Mutations in a nanobody designed against a PhnB-like protein

The target was a PhnB-like domain-containing protein from Actinomycetes.

Target sequence: MSFLVSCTDQDEVDYYWSRLTDGGQESQCGWCKDRYGLSWQIVPERLFELLTDPEPARAVAATKAMRGMRKIVIADLEEAVGQV

Starting nanobody, numbered sequentially along the chain: QVQLQESGGGLVQAGGSLRLSCAASGRTFGVNATGWFRQAPGKEREFVAAILSVRDPTKYVDSVKGRFTISRDNSKNTVYLEMNSLKPEDTAVYYCGADEDWLKLFLESPDLDYWGQGTQVTVSS

Modelled complex:
């Protein structure tokens, strides 16, 4: 069982990530576990937009960048997408 | 665990409309993404549309954009696919799929944990 959290900006991502991983565990691609072992996915809305970008190269770049992350960092997604 | 039941399929003339329903039951808490796939005779199952359980972000395959709309009613644990301007090439068995890992749906992967039995949609010319 896991919960998906949709965040509007990096501040909200950082807020949930720090709170949920305090006593918990970081994982890949926005996944984490809290101190009670419950799984969470902390995902900014911008990631949903980038993954549905009509230009396939941009969506592929966002996917690749995201797979290299634990906490999702919007600026790094934007940088990766901007380089295509 | 989670059971998915599709309904709303049928025979319709080209240009017509249908609304498919995918009702979820069982331990639906934590199902984070639901979508529709379709399979025509002799073809592989193809992604159609997906919707997330939070804030309702959606994704569509290009061939249905502007004609199909996916939506969600949390009070009924049901996801809908409104299909308008139907074409003969939309003829297929439509499957509802769901997963805890929303990324599977947004990457259009058919490797989902939960599937319905399918509902036939036939569009006559």
């Amino acid at each position: 069982m896991s919960f998906l959290v949709s965040c509007t900006d990096q501040d909200e991502v950082d807020y949930y990530w720090s709170r949920l991983t305090d006593g918990g565990q970081e994982s890949q691609c926005g996944w984490c576990k809290d101190r009670y072992g419950l799984s969470w996915q902390i995902v900014p809305e911008r990631l949903f937009e980038l993954l549905t970008d009509p230009e396939p190269a941009r969506a592929v770049a966002a996917t690749k960048a995201m797979r290299g992350m634990r906490k999702i960092v919007i600026a790094d997604l934007e940088e990766a997408v901007g380089q295509v | 665990q989670v059971q998915l039941q599709e309904s709303g399929g049928g025979l319709v003339q080209a240009g017509g409309s249908l609304r498919l329903s995918c009702a979820a039951s069982g331990r639906t808490f934590g199902v984070n993404a639901t979508g529709w796939f379709r399979q025509a005779p002799g073809k592989e199952r193809e992604f159609v549309a997906a919707i997330l359980s939070v804030r309702d972000p959606t994704k569509y395959v290009d061939s249905v954009k502007g004609r199909f709309t996916i939506s969600r009613d949390n009070s009924k644990n049901t996801v809908y696919l409104e299909m308008n301007s139907l074409k003969p090439e939309d003829t297929a068995v439509y499957y509802c799929g769901a997963d805890e890992d929303w990324l599977k749906l947004f990457l259009e992967s058919p490797d989902l944990d939960y599937w319905g039995q399918g509902t036939q949609v036939t569009v006559s010319s």

All structures and outcomes described here were computed from models of the binding interface, and none was measured.

The first variant, W102F, ranked lower than the starting design. In the nanobody's CDR3 loop, Trp102 had rested against the target's Leu4, Val43, Leu47, Phe48 and Leu51 and formed a hydrogen bond with its Gln41. Phenylalanine kept most of this packing but no longer reached Leu47 and, lacking the indole NH, merely lay against Gln41. The smaller ring probably filled this hydrophobic site less completely.

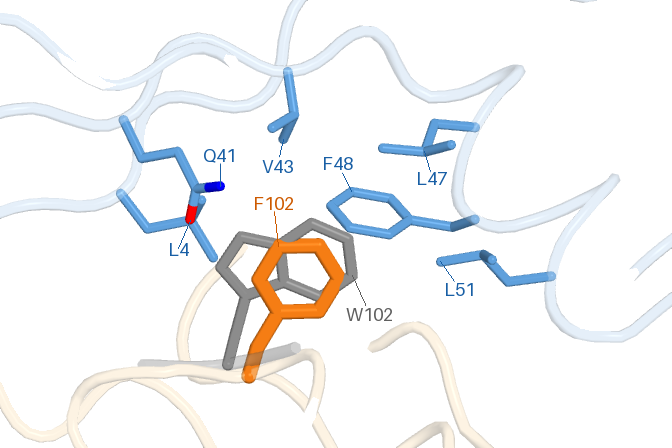
W102F with target Leu4, Gln41, Val43, Leu47, Phe48 and Leu51, showing the old side chain in gray, the new one in orange and target residues in blue. Dashes in these pictures mark polar contacts in a single prediction; only those that persist from model to model count as bonds in the text.

V54L, in CDR2, was predicted to impair binding severely. Val54 had sat against Leu4 and Ser6 on a strand of the target, whereas the leucine variant could not be placed with confidence. One possible reason was that the longer side chain needed more room than the strand allowed.

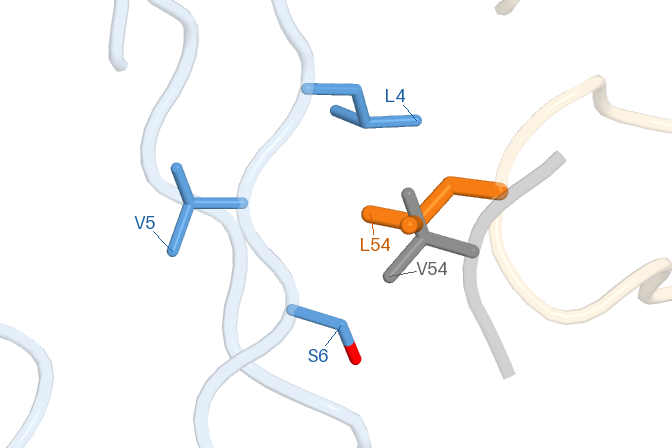
V54L beside target Leu4, Val5 and Ser6.

With N32D, in CDR1, predicted affinity was far lower. Asn32 had made a hydrogen bond to the target's Ser2 while touching its Leu4, and the variant yielded no reliable complex. Aspartate has nearly the same shape, but it cannot donate a side-chain hydrogen bond, and its charge may have been costly to shield from water.

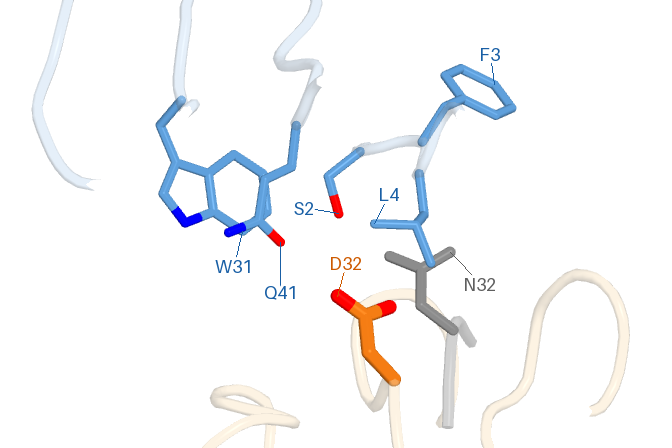
N32D with target Ser2, Phe3, Leu4, Trp31 and Gln41.

The CDR2 mutation L52G scored far below the starting design. Leu52 had leaned on Phe48, in a helix of the target. Glycine removes the side chain and loosens the backbone, either of which could explain why the model found no convincing way to dock the variant.

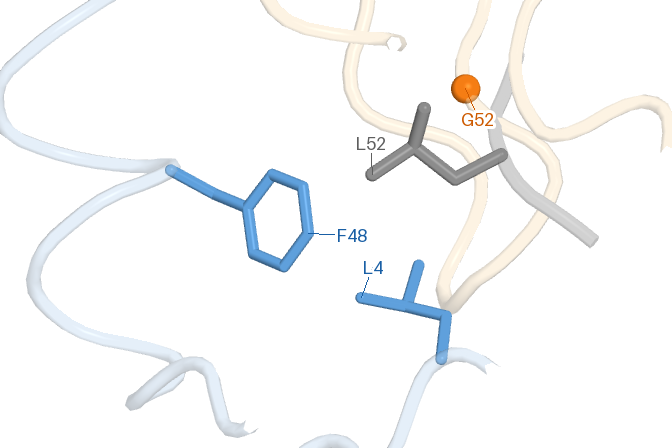
L52G near target Leu4 and Phe48.

F106L, in CDR3, ranked much lower than the starting design. Phe106 had lain against the target's Thr52, but with leucine the binding arrangement became uncertain. Since leucine is also hydrophobic, the result suggested that the size or flat face of the ring mattered.

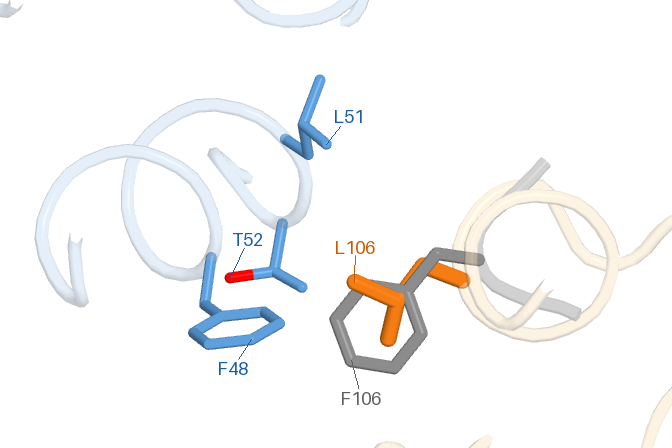
F106L with target Phe48, Leu51 and Thr52.

F29V left predicted affinity about the same. Phe29, in CDR1, had only grazed the target's Met1. Valine settled against both Met1 and Phe3, and the nanobody's Trp102 gained packing against the target's Gln41. The added contacts brought no clear benefit, and the starting sequence remained the working design.

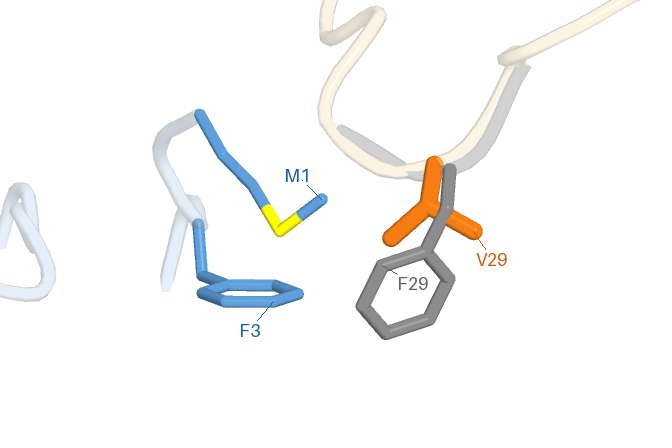
F29V beside target Met1 and Phe3.

L52N was predicted to impair binding greatly. It put a polar amide where leucine had met the target's Phe48, and no dependable model of the complex emerged. Asparagine is close to leucine in size, so the likelier problem was its poor match to a nonpolar surface.

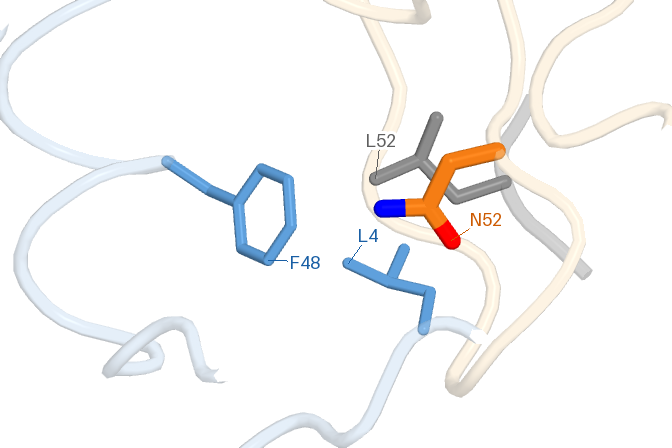
L52N near target Leu4 and Phe48.

The F106Q variant scored far below the working design. The aromatic ring that had covered the target's Thr52 gave way to a flexible, polar side chain, and the nanobody's position became doubtful. As with leucine, loss of the broad ring was a plausible cause.

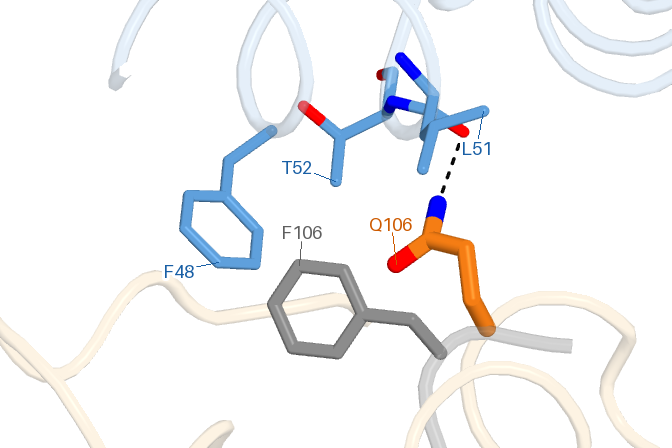
F106Q with target Phe48, Leu51 and Thr52.

L52V ranked higher than the working design. Valine touched the target's Phe48 just as leucine had, so the contacts did not explain the gain. A shorter, beta-branched side chain may have fitted more comfortably while keeping the nonpolar surface that glycine and asparagine lacked. This variant became the working design.

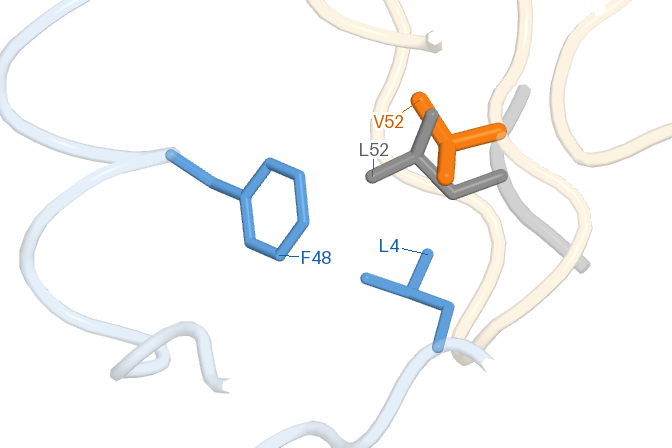
L52V near target Leu4 and Phe48.

Added to that design, D101W was predicted to improve binding. Asp101, in CDR3, had rested against the target's Trp31. Tryptophan kept that contact and extended to the target's Cys29, in a loop. A large aromatic surface probably suited these neighbors better than a small carboxylate that favors water. The working design now carried L52V+D101W.

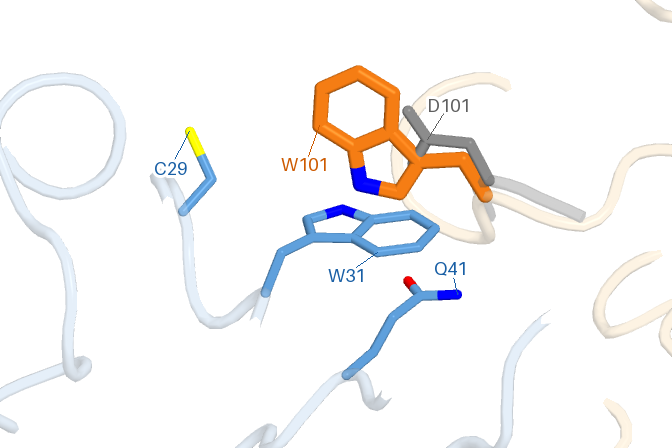
D101W with target Cys29, Trp31 and Gln41.

N32Y scored far below this new working design. Where Asn32 had bonded to the target's Ser2 and touched Leu4, tyrosine packed along Ser2, Phe3 and Leu4 and made hydrogen bonds to the backbone of Ser2 and Leu4. Meanwhile, the nanobody's Glu100 exchanged its hydrogen bond to the target's Met1 backbone for one to Ser2. The richer contacts did not account for the drop, though the bulky ring may have disturbed the fit nearby.

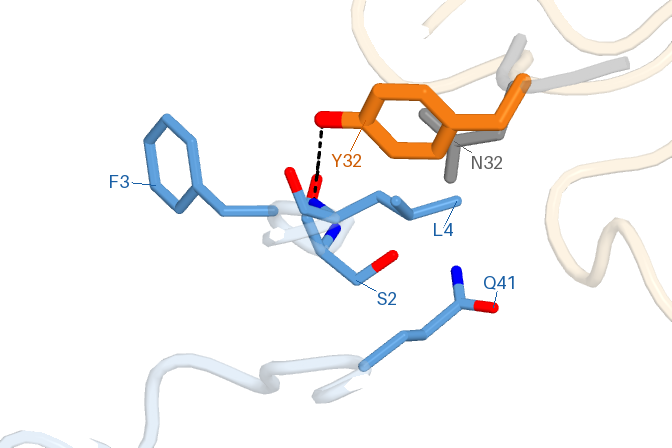
N32Y with target Ser2, Phe3, Leu4 and Gln41.

Predicted affinity was much lower with W102Y. Trp102 had still occupied the site formed by the target's Leu4, Val43, Leu47, Phe48 and Leu51, but the tyrosine variant had no trustworthy bound structure. Like phenylalanine, tyrosine offers a smaller ring, and it may also have brought a hydroxyl into an unwelcoming hydrophobic environment.

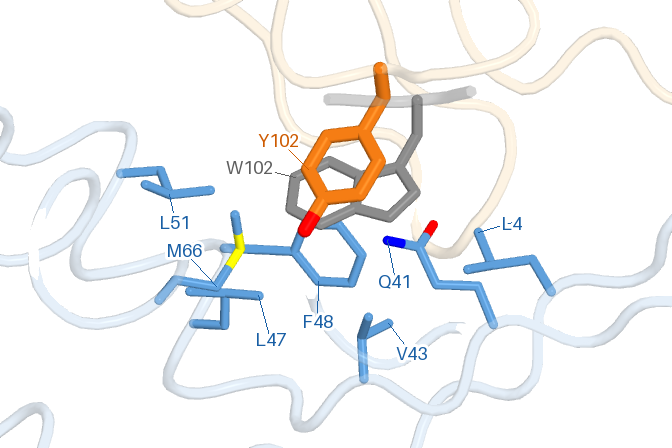
W102Y with target Leu4, Gln41, Val43, Leu47, Phe48, Leu51 and Met66.

V54M ranked far lower than the working design, in which Val54 touched the target's Leu4. The methionine variant could not be docked with any certainty. Taken with the leucine result, this suggested that a short, beta-branched residue fitted beside the strand better than a longer one, even a flexible one.

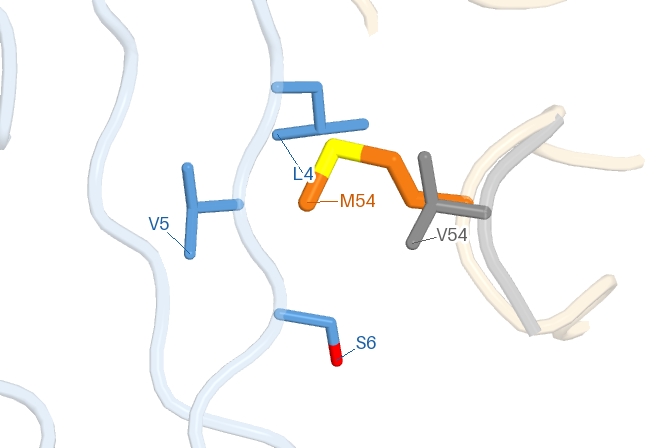
V54M, with the variant laid onto the earlier design's pose, beside target Leu4, Val5 and Ser6.

The reversion V52L was predicted to impair binding sharply. Both residues met the target's Phe48, so the contacts again offered no explanation. The comparison did show that the predicted preference for valine held with Trp101 present, and Val52 was retained.

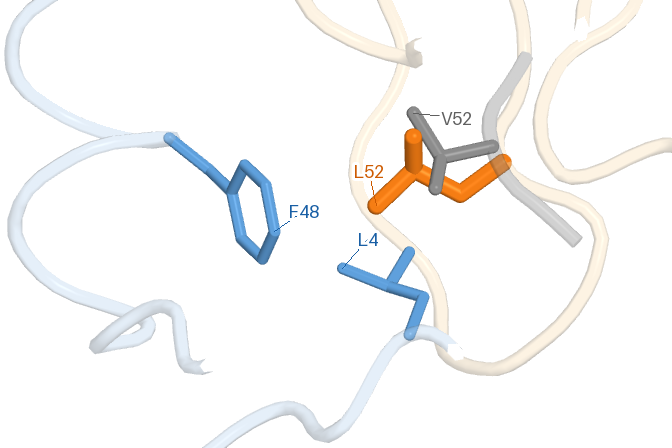
V52L near target Leu4 and Phe48.

E100D, in CDR3, scored about level with the working design. Glu100 had formed a hydrogen bond to the backbone of the target's Met1, made another through its own backbone to Gln41, and packed against Met1 and Trp31. Aspartate preserved the hydrogen bonds but gave up the packing, which therefore appeared to contribute little. Glutamate stayed in place.

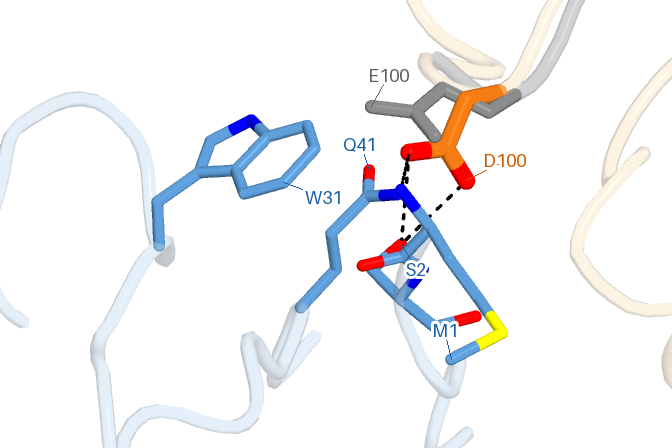
E100D with target Met1, Ser2, Trp31 and Gln41.

The F29I variant ranked about the same as the working design. By this stage Phe29 lay against the target's Met1 and Phe3, while isoleucine reached only Met1. Together with the valine result, this pointed to a position tolerant of differently sized hydrophobic residues. The mutation was not carried forward.

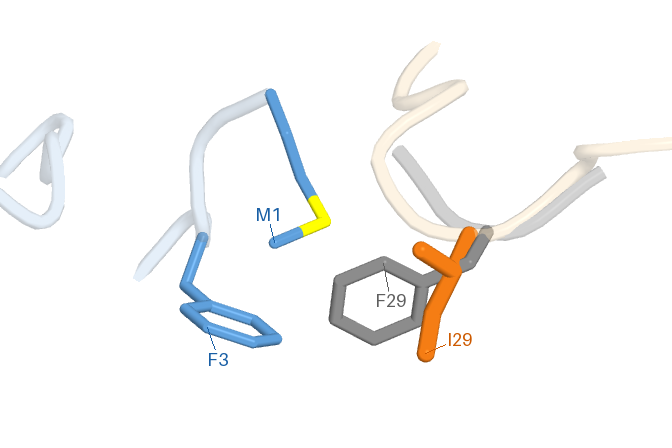
F29I beside target Met1 and Phe3.

R55N, in CDR2, made little difference to predicted affinity. Arg55 had packed against the target's Ser6 and Glu45 and formed a salt bridge with the latter. Asparagine instead made hydrogen bonds to both. These neutral interactions apparently compensated for the lost charge pair, and the working design kept its arginine.

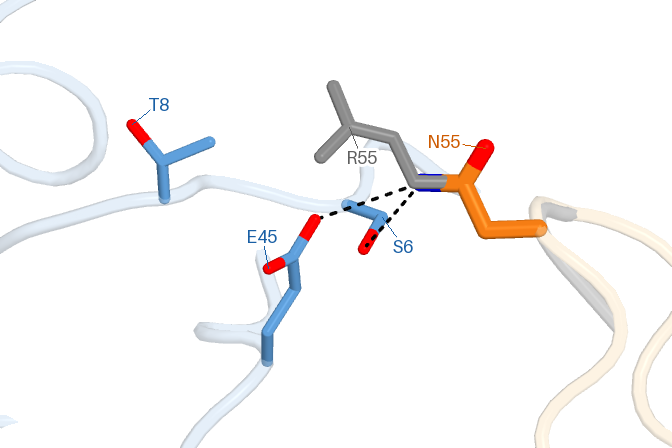
R55N with target Ser6, Thr8 and Glu45.

K59R scored far below the working design. Lys59, in CDR2, had donated a hydrogen bond to the backbone of the target's Leu51 and rested against Thr52. Arginine kept the positive charge but lost the bond and only brushed those residues. Its broad guanidinium group probably could not adopt the geometry available to lysine's compact amino group.

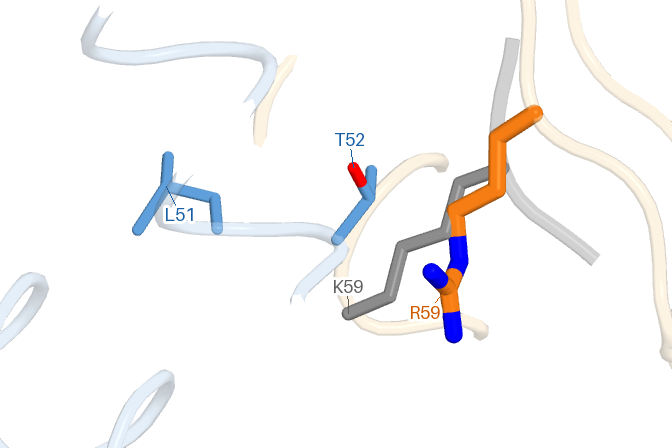
K59R beside target Leu51 and Thr52.

The best design overall was L52V+D101W, which ranked far higher than the starting nanobody and had a confidently predicted interface.

Final sequence: QVQLQESGGGLVQAGGSLRLSCAASGRTFGVNATGWFRQAPGKEREFVAAIVSVRDPTKYVDSVKGRFTISRDNSKNTVYLEMNSLKPEDTAVYYCGADEWWLKLFLESPDLDYWGQGTQVTVSS

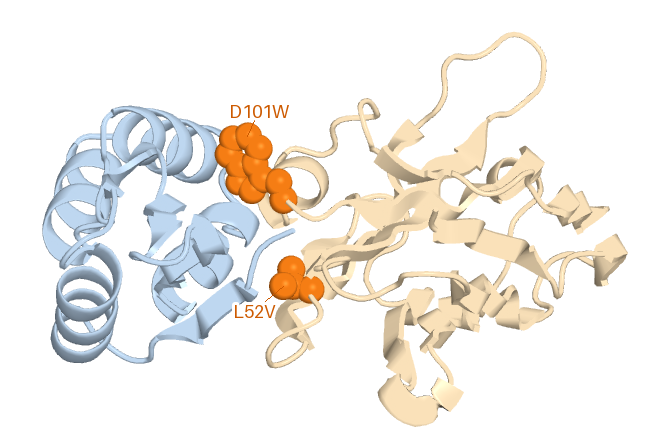
The whole final complex, with the target in pale blue, the nanobody in pale orange and the side chains changed by L52V+D101W as orange spheres.

For this target, the predictions favored large aromatic residues in the nanobody's CDR3. Trp102 filled the hydrophobic site formed by the target's Leu4, Val43, Leu47, Phe48 and Leu51, while Trp101 covered its Cys29 and Trp31. Phe106 lay against the target's Phe48, Leu51 and Thr52 in the final model. In CDR2, the preference was for compact nonpolar residues, with Val52 against the target's Phe48 and Val54 against its Leu4. The nanobody's Pro57, Leu103 and Leu107 also made contact but were never varied.

The favored polar residues on the nanobody were Asn32, bonded to the target's Ser2, and Lys59, bonded to the backbone of its Leu51. There was more freedom at nanobody position 29, which accepted phenylalanine, valine or isoleucine, at 55, which accepted arginine or asparagine, and at 100, which accepted either acidic residue.

The predictions argued against smaller rings at nanobody position 102, leucine or glutamine at 106, longer side chains at 54, and glycine, asparagine or leucine at 52. They also disfavored aspartate or tyrosine at 32 and arginine at 59. Neither chemical similarity nor added contacts guaranteed a good result, and predicted affinity seemed to depend most on how closely each side chain's size, shape and polarity matched its part of the target.